# A helical minibinder on a Planctomycetota chemotaxis protein

The surface covered by the binder was a long helical face of a chemotaxis protein from Planctomycetota, where exposed hydrophobic side chains alternated with glutamates. The starting design, an 87-residue minibinder, laid its second helix along this face. All structures here were computed rather than measured, so every effect on binding is a prediction.

Target sequence: MKKPNAKQVSDPTKAVVAIDKKLKDFDKQFKALTTGFSSMMKSFGAVTKKIDALGKRIEILEKLSTSSEKALESDKKQMESALKNFIDIGKRIESGIKDLTVKDEGIKDVAKKVNNIEKNLELLRSGFEAMENDIGEIEDTNEEVLDIAEQIQDSLEEDEMY

Starting binder: MTKADKAEADFERRFGAAAREGDALTAQLDATPPEDFKEQVRLYVAILRVKREEIRLLKEYNKGLKAINKELMRELLGEDGEEEENS

Predicted starting complex, target first:
Amino acid sequence: MKKPNAKQVSDPTKAVVAIDKKLKDFDKQFKALTTGFSSMMKSFGAVTKKIDALGKRIEILEKLSTSSEKALESDKKQMESALKNFIDIGKRIESGIKDLTVKDEGIKDVAKKVNNIEKNLELLRSGFEAMENDIGEIEDTNEEVLDIAEQIQDSLEEDEMY
Amino acid sequence: MTKADKAEADFERRFGAAAREGDALTAQLDATPPEDFKEQVRLYVAILRVKREEIRLLKEYNKGLKAINKELMRELLGEDGEEEENS
Repeated sequence: MKKPNAKQVSDPTKAVVAIDKKLKDFDKQFKALTTGFSSMMKSFGAVTKKIDALGKRIEILEKLSTSSEKALESDKKQMESALKNFIDIGKRIESGIKDLTVKDEGIKDVAKKVNNIEKNLELLRSGFEAMENDIGEIEDTNEEVLDIAEQIQDSLEEDEMY
Repeated sequence: MTKADKAEADFERRFGAAAREGDALTAQLDATPPEDFKEQVRLYVAILRVKREEIRLLKEYNKGLKAINKELMRELLGEDGEEEENS
């Protein structure tokens, strides 16, 4: 709070002139303050619009994240099925090998079972390769979106510092 | 207990933990006022980082299953005769 310029005039005419000068100085300071406030409101409006634009990009990011979650859950279920198939295939192979050591006639039957197991393992290998590619695509997308989101976050924090 | 059983149990534990963290962050996002853009961006970054961890866990799990599959095939054939197709 600034003290008024205190040169008080004892002459009534000079007192009126001094008051008039103070009012004009106040008016100038008030106009400067109003102009500064308007400039700040314009700058704040620009930041608000930038934040709103970031908010819309964040909505896109949320949609991509939700889509990625659905894809990851589907891949998890497929991996759970593949894991159960692997366990079952492992048990079948052990059983097939044990039967092979028991009988000569059983060797031909075991060979057929081994051939089927080999085909199933090849199908699983192909499936894991496809899943690896899909996971890689989702990873690339998520990293791109995350990088953008982090840049937006950094921009918001920088503006707040000033 | 097979290698595959152990890999499944480890994946289920770690992926479940990440999923629960993601759910908690989503609940926080839903509770954040629409005009609080800074908090919303913070939460989206956090959610995307949880997603990164989930993707990493899926990649690790898939790689482990591929390795088990390759090992089973090798044991079945007595050699790695299918390796030329992968090269």

Each step substituted residues of the parent, the best binder up to that point.

## Glutamate 8 to arginine, leucine 65 to isoleucine

Predicted binding under these substitutions was impaired, and the parent stayed. Binder position 8, in the first helix, had no lasting target contact either way, while Ile65 lay against target Phe128 as leucine had. The binder adopted a different pose, but these contacts did not explain the loss.

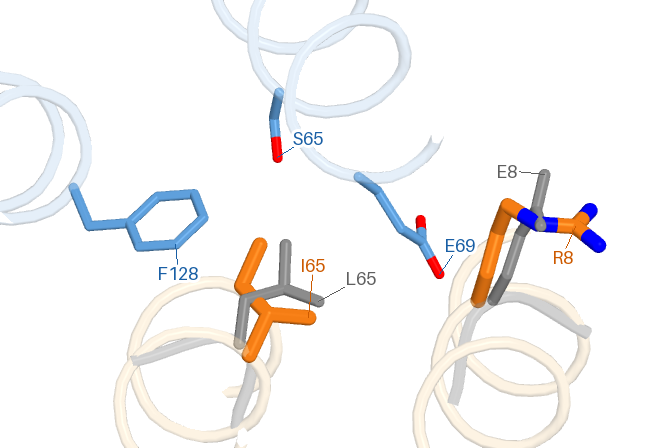
Leucine 65 to isoleucine and glutamate 8 to arginine, with target Ser65, Glu69 and Phe128; old side chains are gray, new ones orange and target residues blue. These views use one predicted model apiece and draw its polar contacts as dashes; the text goes by what most predictions agree on, which may be fewer bonds.

## Phenylalanine 11 to methionine, lysine 38 to arginine

Engineered into the parent, this pair roughly preserved modelled binding and was not kept. Neither residue at binder position 11 engaged the target steadily. Arg38 retained the salt bridge to target Glu160 and added packing and a backbone hydrogen bond at target Leu156. The pose shifted, however, and binder Asn62 left target Met131, perhaps offsetting the gain.

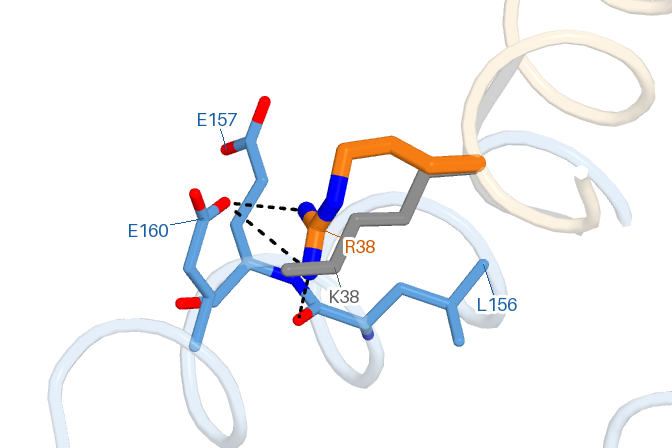
Lysine 38 to arginine, with target Leu156, Glu157 and Glu160.

## Glutamate 82 to lysine

The Lys82 variant was predicted to bind about as tightly as the parent, which remained in place. The pose moved somewhat, but this binder loop position had no persistent target contact with either charge, which probably explained the indifference.

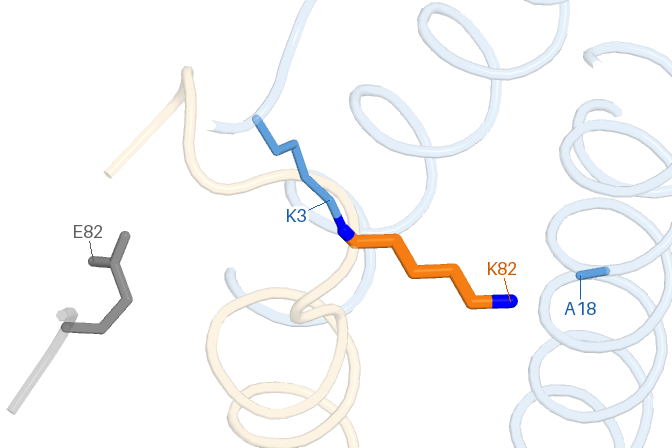
Glutamate 82 to lysine, with target Lys3 and Ala18.

## Lysine 51 to isoleucine, tyrosine 61 to phenylalanine

This variant was expected to bind more strongly and became the parent. Binder Lys51 had only grazed target Asn142; isoleucine packed against it and against target Lys50 and Ile51. Binder Tyr61 had lacked a steady partner, whereas phenylalanine settled on target Gly36 and Met40. Nearby, binder Glu54 formed a salt bridge with target Lys50, and binder Ile55 and Leu58 reached target Val47 and Ser43, respectively.

Shedding a charge and a hydroxyl plausibly let the binder's second helix lie against another, largely nonpolar stretch of target helix. Neither substitution could be credited alone.

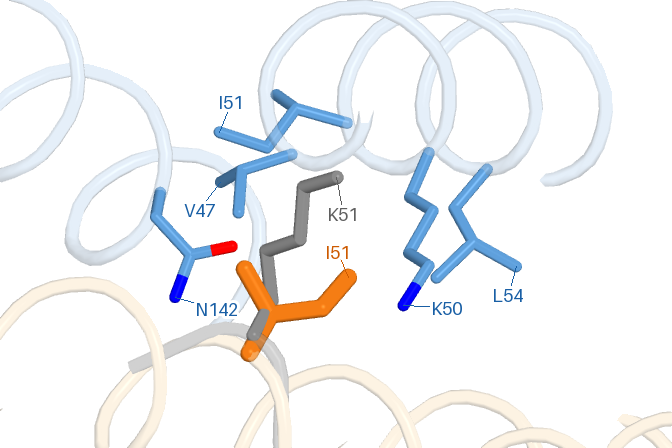
Lysine 51 to isoleucine, with target Val47, Lys50, Ile51, Leu54 and Asn142.

## Leucine 77 to phenylalanine

With Phe77, computed binding dropped, and the parent was retained. Binder Leu77 had rested on target Glu118, and the ring reached target Val114 as well. However, binder Leu76 lost both of those partners and binder Met73 lost Glu118, suggesting that the larger side chain displaced its neighbours.

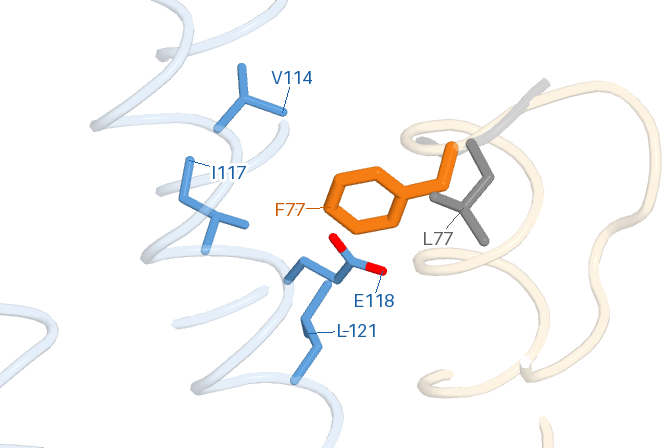
Leucine 77 to phenylalanine, with target Val114, Ile117, Glu118 and Leu121.

## Phenylalanine 11 to threonine, asparagine 86 to methionine

Predicted binding under this pair was severely impaired, and it was discarded. No reliable binding arrangement emerged. In the current parent, binder Phe11 lay against target Ser43, while Asn86, in the binder's tail, had no regular partner. Replacing a large ring with a small polar group may have removed support for the first helix, though the tail substitution was not tested separately.

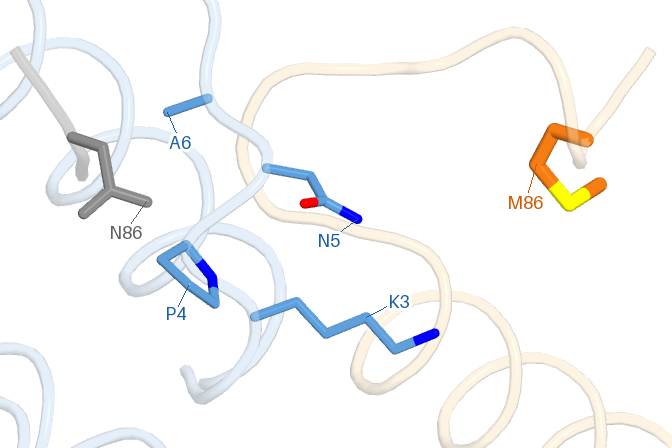
Asparagine 86 to methionine, overlaid on the parent's pose, with target Lys3, Pro4, Asn5 and Ala6.

## Asparagine 62 to tyrosine, asparagine 86 to glutamine

Introduced into the parent, these substitutions greatly loosened modelled binding and were dropped. The variant could not be placed with confidence. Binder Asn62 had fitted among target Met40, Phe128, Met131 and Ile135, hydrogen bonding to the Phe128 backbone. Tyrosine was probably too large for that niche, although the change at the noncontacting position 86 could also have contributed.

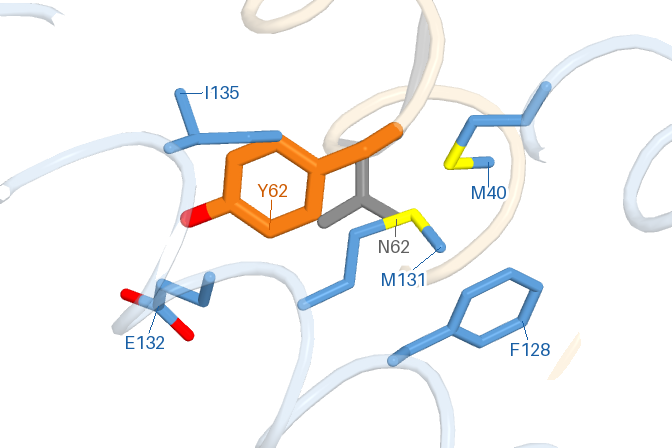
Asparagine 62 to tyrosine, with target Met40, Phe128, Met131, Glu132 and Ile135.

## Leucine 48 to glutamate, isoleucine 51 to phenylalanine

This variant was predicted to bind far less tightly than the parent, which stood. Its position on the target was uncertain. Binder Leu48 had packed against target Leu54, Val145 and Leu146, an unwelcoming setting for a carboxylate. A ring at binder position 51 might also have crowded target Lys50, Ile51 and Asn142. Either could have been responsible.

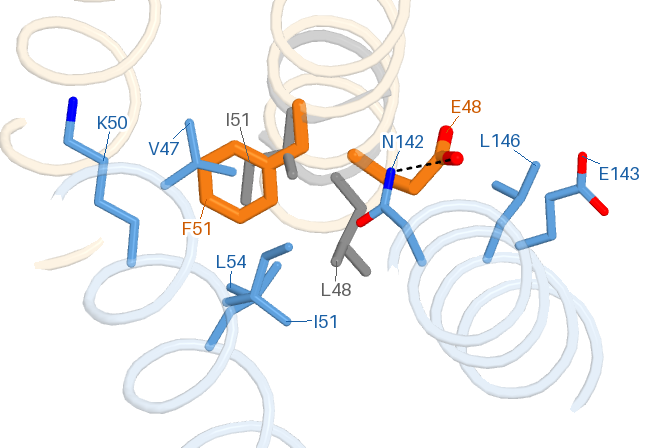
Leucine 48 to glutamate and isoleucine 51 to phenylalanine, with target Val47, Lys50, Ile51, Leu54, Asn142, Glu143 and Leu146.

## Asparagine 62 to arginine, leucine 76 to methionine

Much weaker binding was expected of this variant, and it was set aside. Again no dependable pose was found. Arginine, like tyrosine, was much larger than binder Asn62, consistent with limited room beside target Phe128. Methionine may also have fitted poorly where binder Leu76 had met target Phe26, Val114, Ile117 and Glu118.

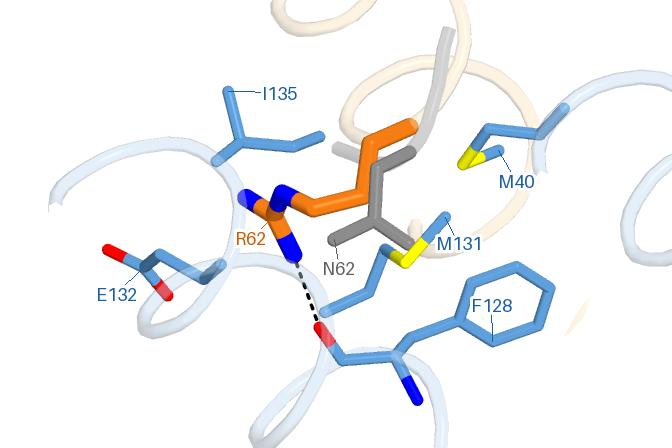
Asparagine 62 to arginine, with target Met40, Phe128, Met131, Glu132 and Ile135.

## Leucine 29 to glutamine, valine 45 to methionine

With this pair, computed binding fell steeply, and the parent stayed. The complex had no convincing geometry. Binder Leu29, in the first helix, had leaned on target Arg57, and binder Val45 had sat against target Ala149 and Glu150. Added polarity at the former or added length at the latter could have spoiled the fit.

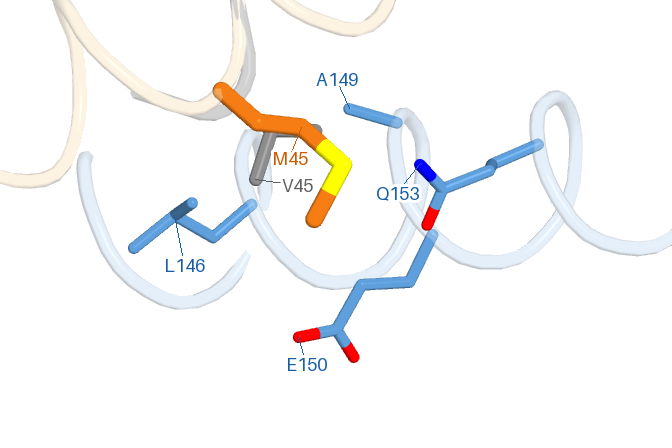
Valine 45 to methionine, with target Leu146, Ala149, Glu150 and Gln153.

## Asparagine 69 to isoleucine

Predicted binding under this substitution was greatly impaired, and it was not adopted. Isoleucine kept the binder's contacts with target Leu33 and Phe128 and added Leu124 and Arg125, but could not replace the asparagine's hydrogen bond to the target Leu121 backbone. Binder Met73 also lost target Glu118 and Glu122. The amide apparently positioned this part of the helix in a way that extra nonpolar contact could not.

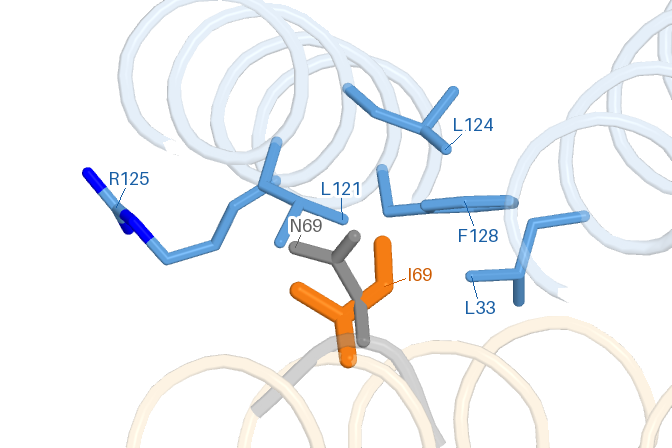
Asparagine 69 to isoleucine, with target Leu33, Leu121, Leu124, Arg125 and Phe128.

## Phenylalanine 37 to leucine

Built into the parent, Leu37 tightened modelled binding and was carried forward. Near the start of the binder's second helix, Phe37 had packed on target Leu61; leucine only brushed target Leu61 and Leu156. Relief of crowding was possible, but the contacts did not account for the gain.

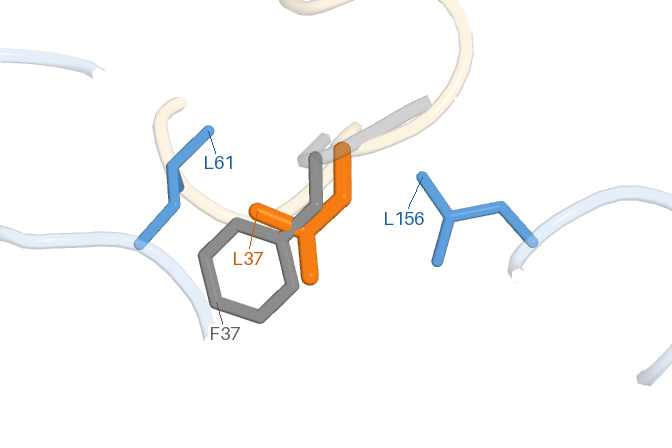
Phenylalanine 37 to leucine, with target Leu61 and Leu156.

## Isoleucine 55 to tryptophan

The Trp55 variant was predicted to bind less tightly than the parent and was dropped. The indole kept target Val47 and Ile138 and reached Phe44, Met79 and Ile135, but gave up Glu139 and Asn142. Binder Leu48 lost its backbone hydrogen bond to target Asn142, and binder Ile51 lost touch with the same residue. The bulky ring seemed to gain its contacts at its neighbours' expense.

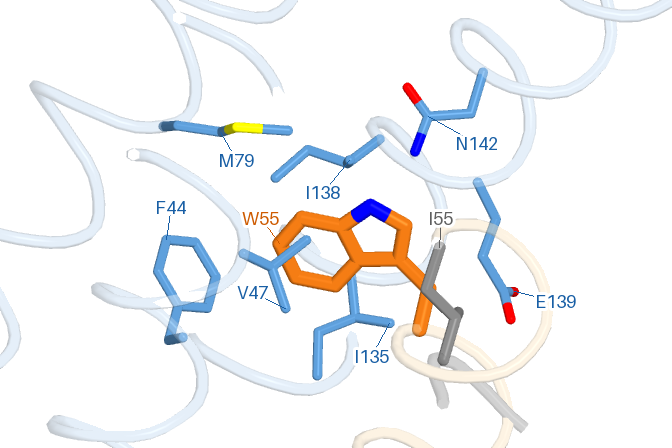
Isoleucine 55 to tryptophan, with target Phe44, Val47, Met79, Ile135, Ile138, Glu139 and Asn142.

## Glutamate 8 to lysine, tyrosine 44 to serine

This variant was expected to bind more strongly and became the parent. Binder Lys8 touched target Thr35 and Ser39, as glutamate had in the preceding parent. Binder Tyr44 had packed against target Leu54, Arg57, Ile58 and Leu61, a patch that serine scarcely reached. Meanwhile, binder Leu37, Gln40 and Leu58 gained target Leu64, Leu61 and Val47, respectively. Removing the ring may have let the helices settle together, although the charge reversal could also have helped.

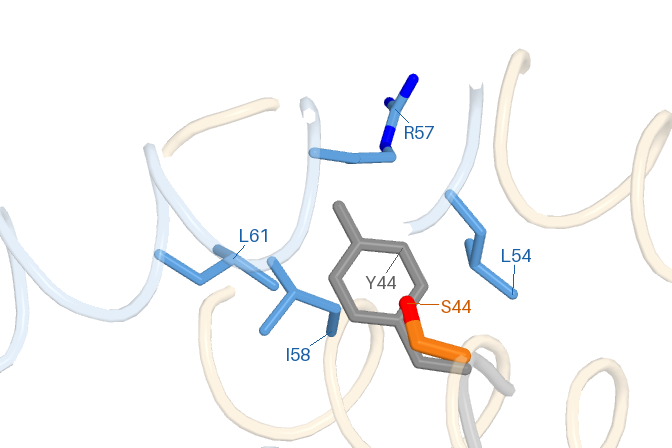
Tyrosine 44 to serine, with target Leu54, Arg57, Ile58 and Leu61.

## Valine 45 to isoleucine, leucine 76 to phenylalanine

With these substitutions, computed binding held about steady, and the parent was kept. Binder Ile45 added target Leu146 and Gln153 to the valine's contacts, while binder Arg49 lost Leu146. Binder Phe76 retained target Phe26, Val114 and Ile117, but both it and binder Met73 lost target Glu118. Gains and losses may have cancelled.

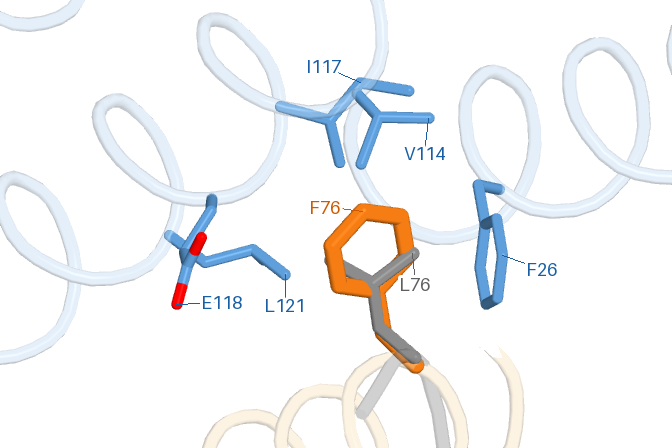
Leucine 76 to phenylalanine, with target Phe26, Val114, Ile117, Glu118 and Leu121.

## The resulting binder

The best design carried Lys8, Leu37, Ser44, Ile51 and Phe61. It was predicted to bind far better than the starting design, with a confidently modelled interface.

Final binder: MTKADKAKADFERRFGAAAREGDALTAQLDATPPEDLKEQVRLSVAILRVIREEIRLLKEFNKGLKAINKELMRELLGEDGEEEENS

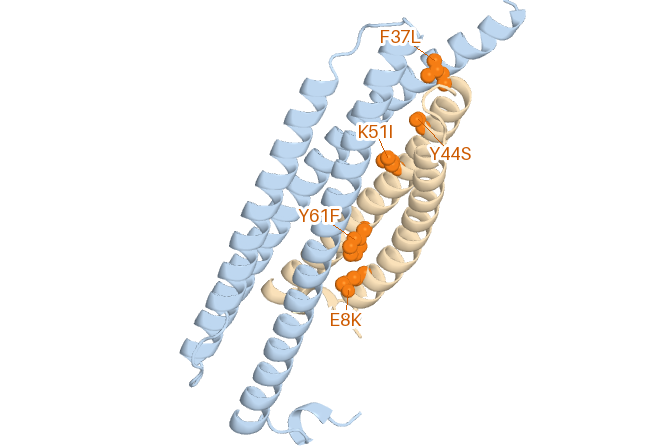
The final complex, with the target pale blue, the binder pale orange and the substituted side chains as orange spheres.

## What the target wanted

The predictions favored a long binder helix lying along two helical stretches of the target. Medium-sized hydrophobic side chains at binder positions 41, 45, 48, 51, 55, 58, 65, 72, 73 and 76 carried the packing, with phenylalanines at 11 and 61. Binder Asn62 and Asn69 hydrogen bonded to the target backbone, with the case for asparagine clearest at 69. Along the edge, binder Arg49, Arg52, Lys59 and Lys66 paired with target glutamates, and binder Asp30 and Glu54 with target Arg57 and Lys50.

The models disfavored large rings at binder positions 55 and 77 and preferred leucine to phenylalanine at 37. Paired substitutions also suggested a small residue at 44, no charge at 48 and no added bulk at 62. Above all, the predictions argued against extra packing that cost a backbone hydrogen bond or displaced a well-seated neighbour.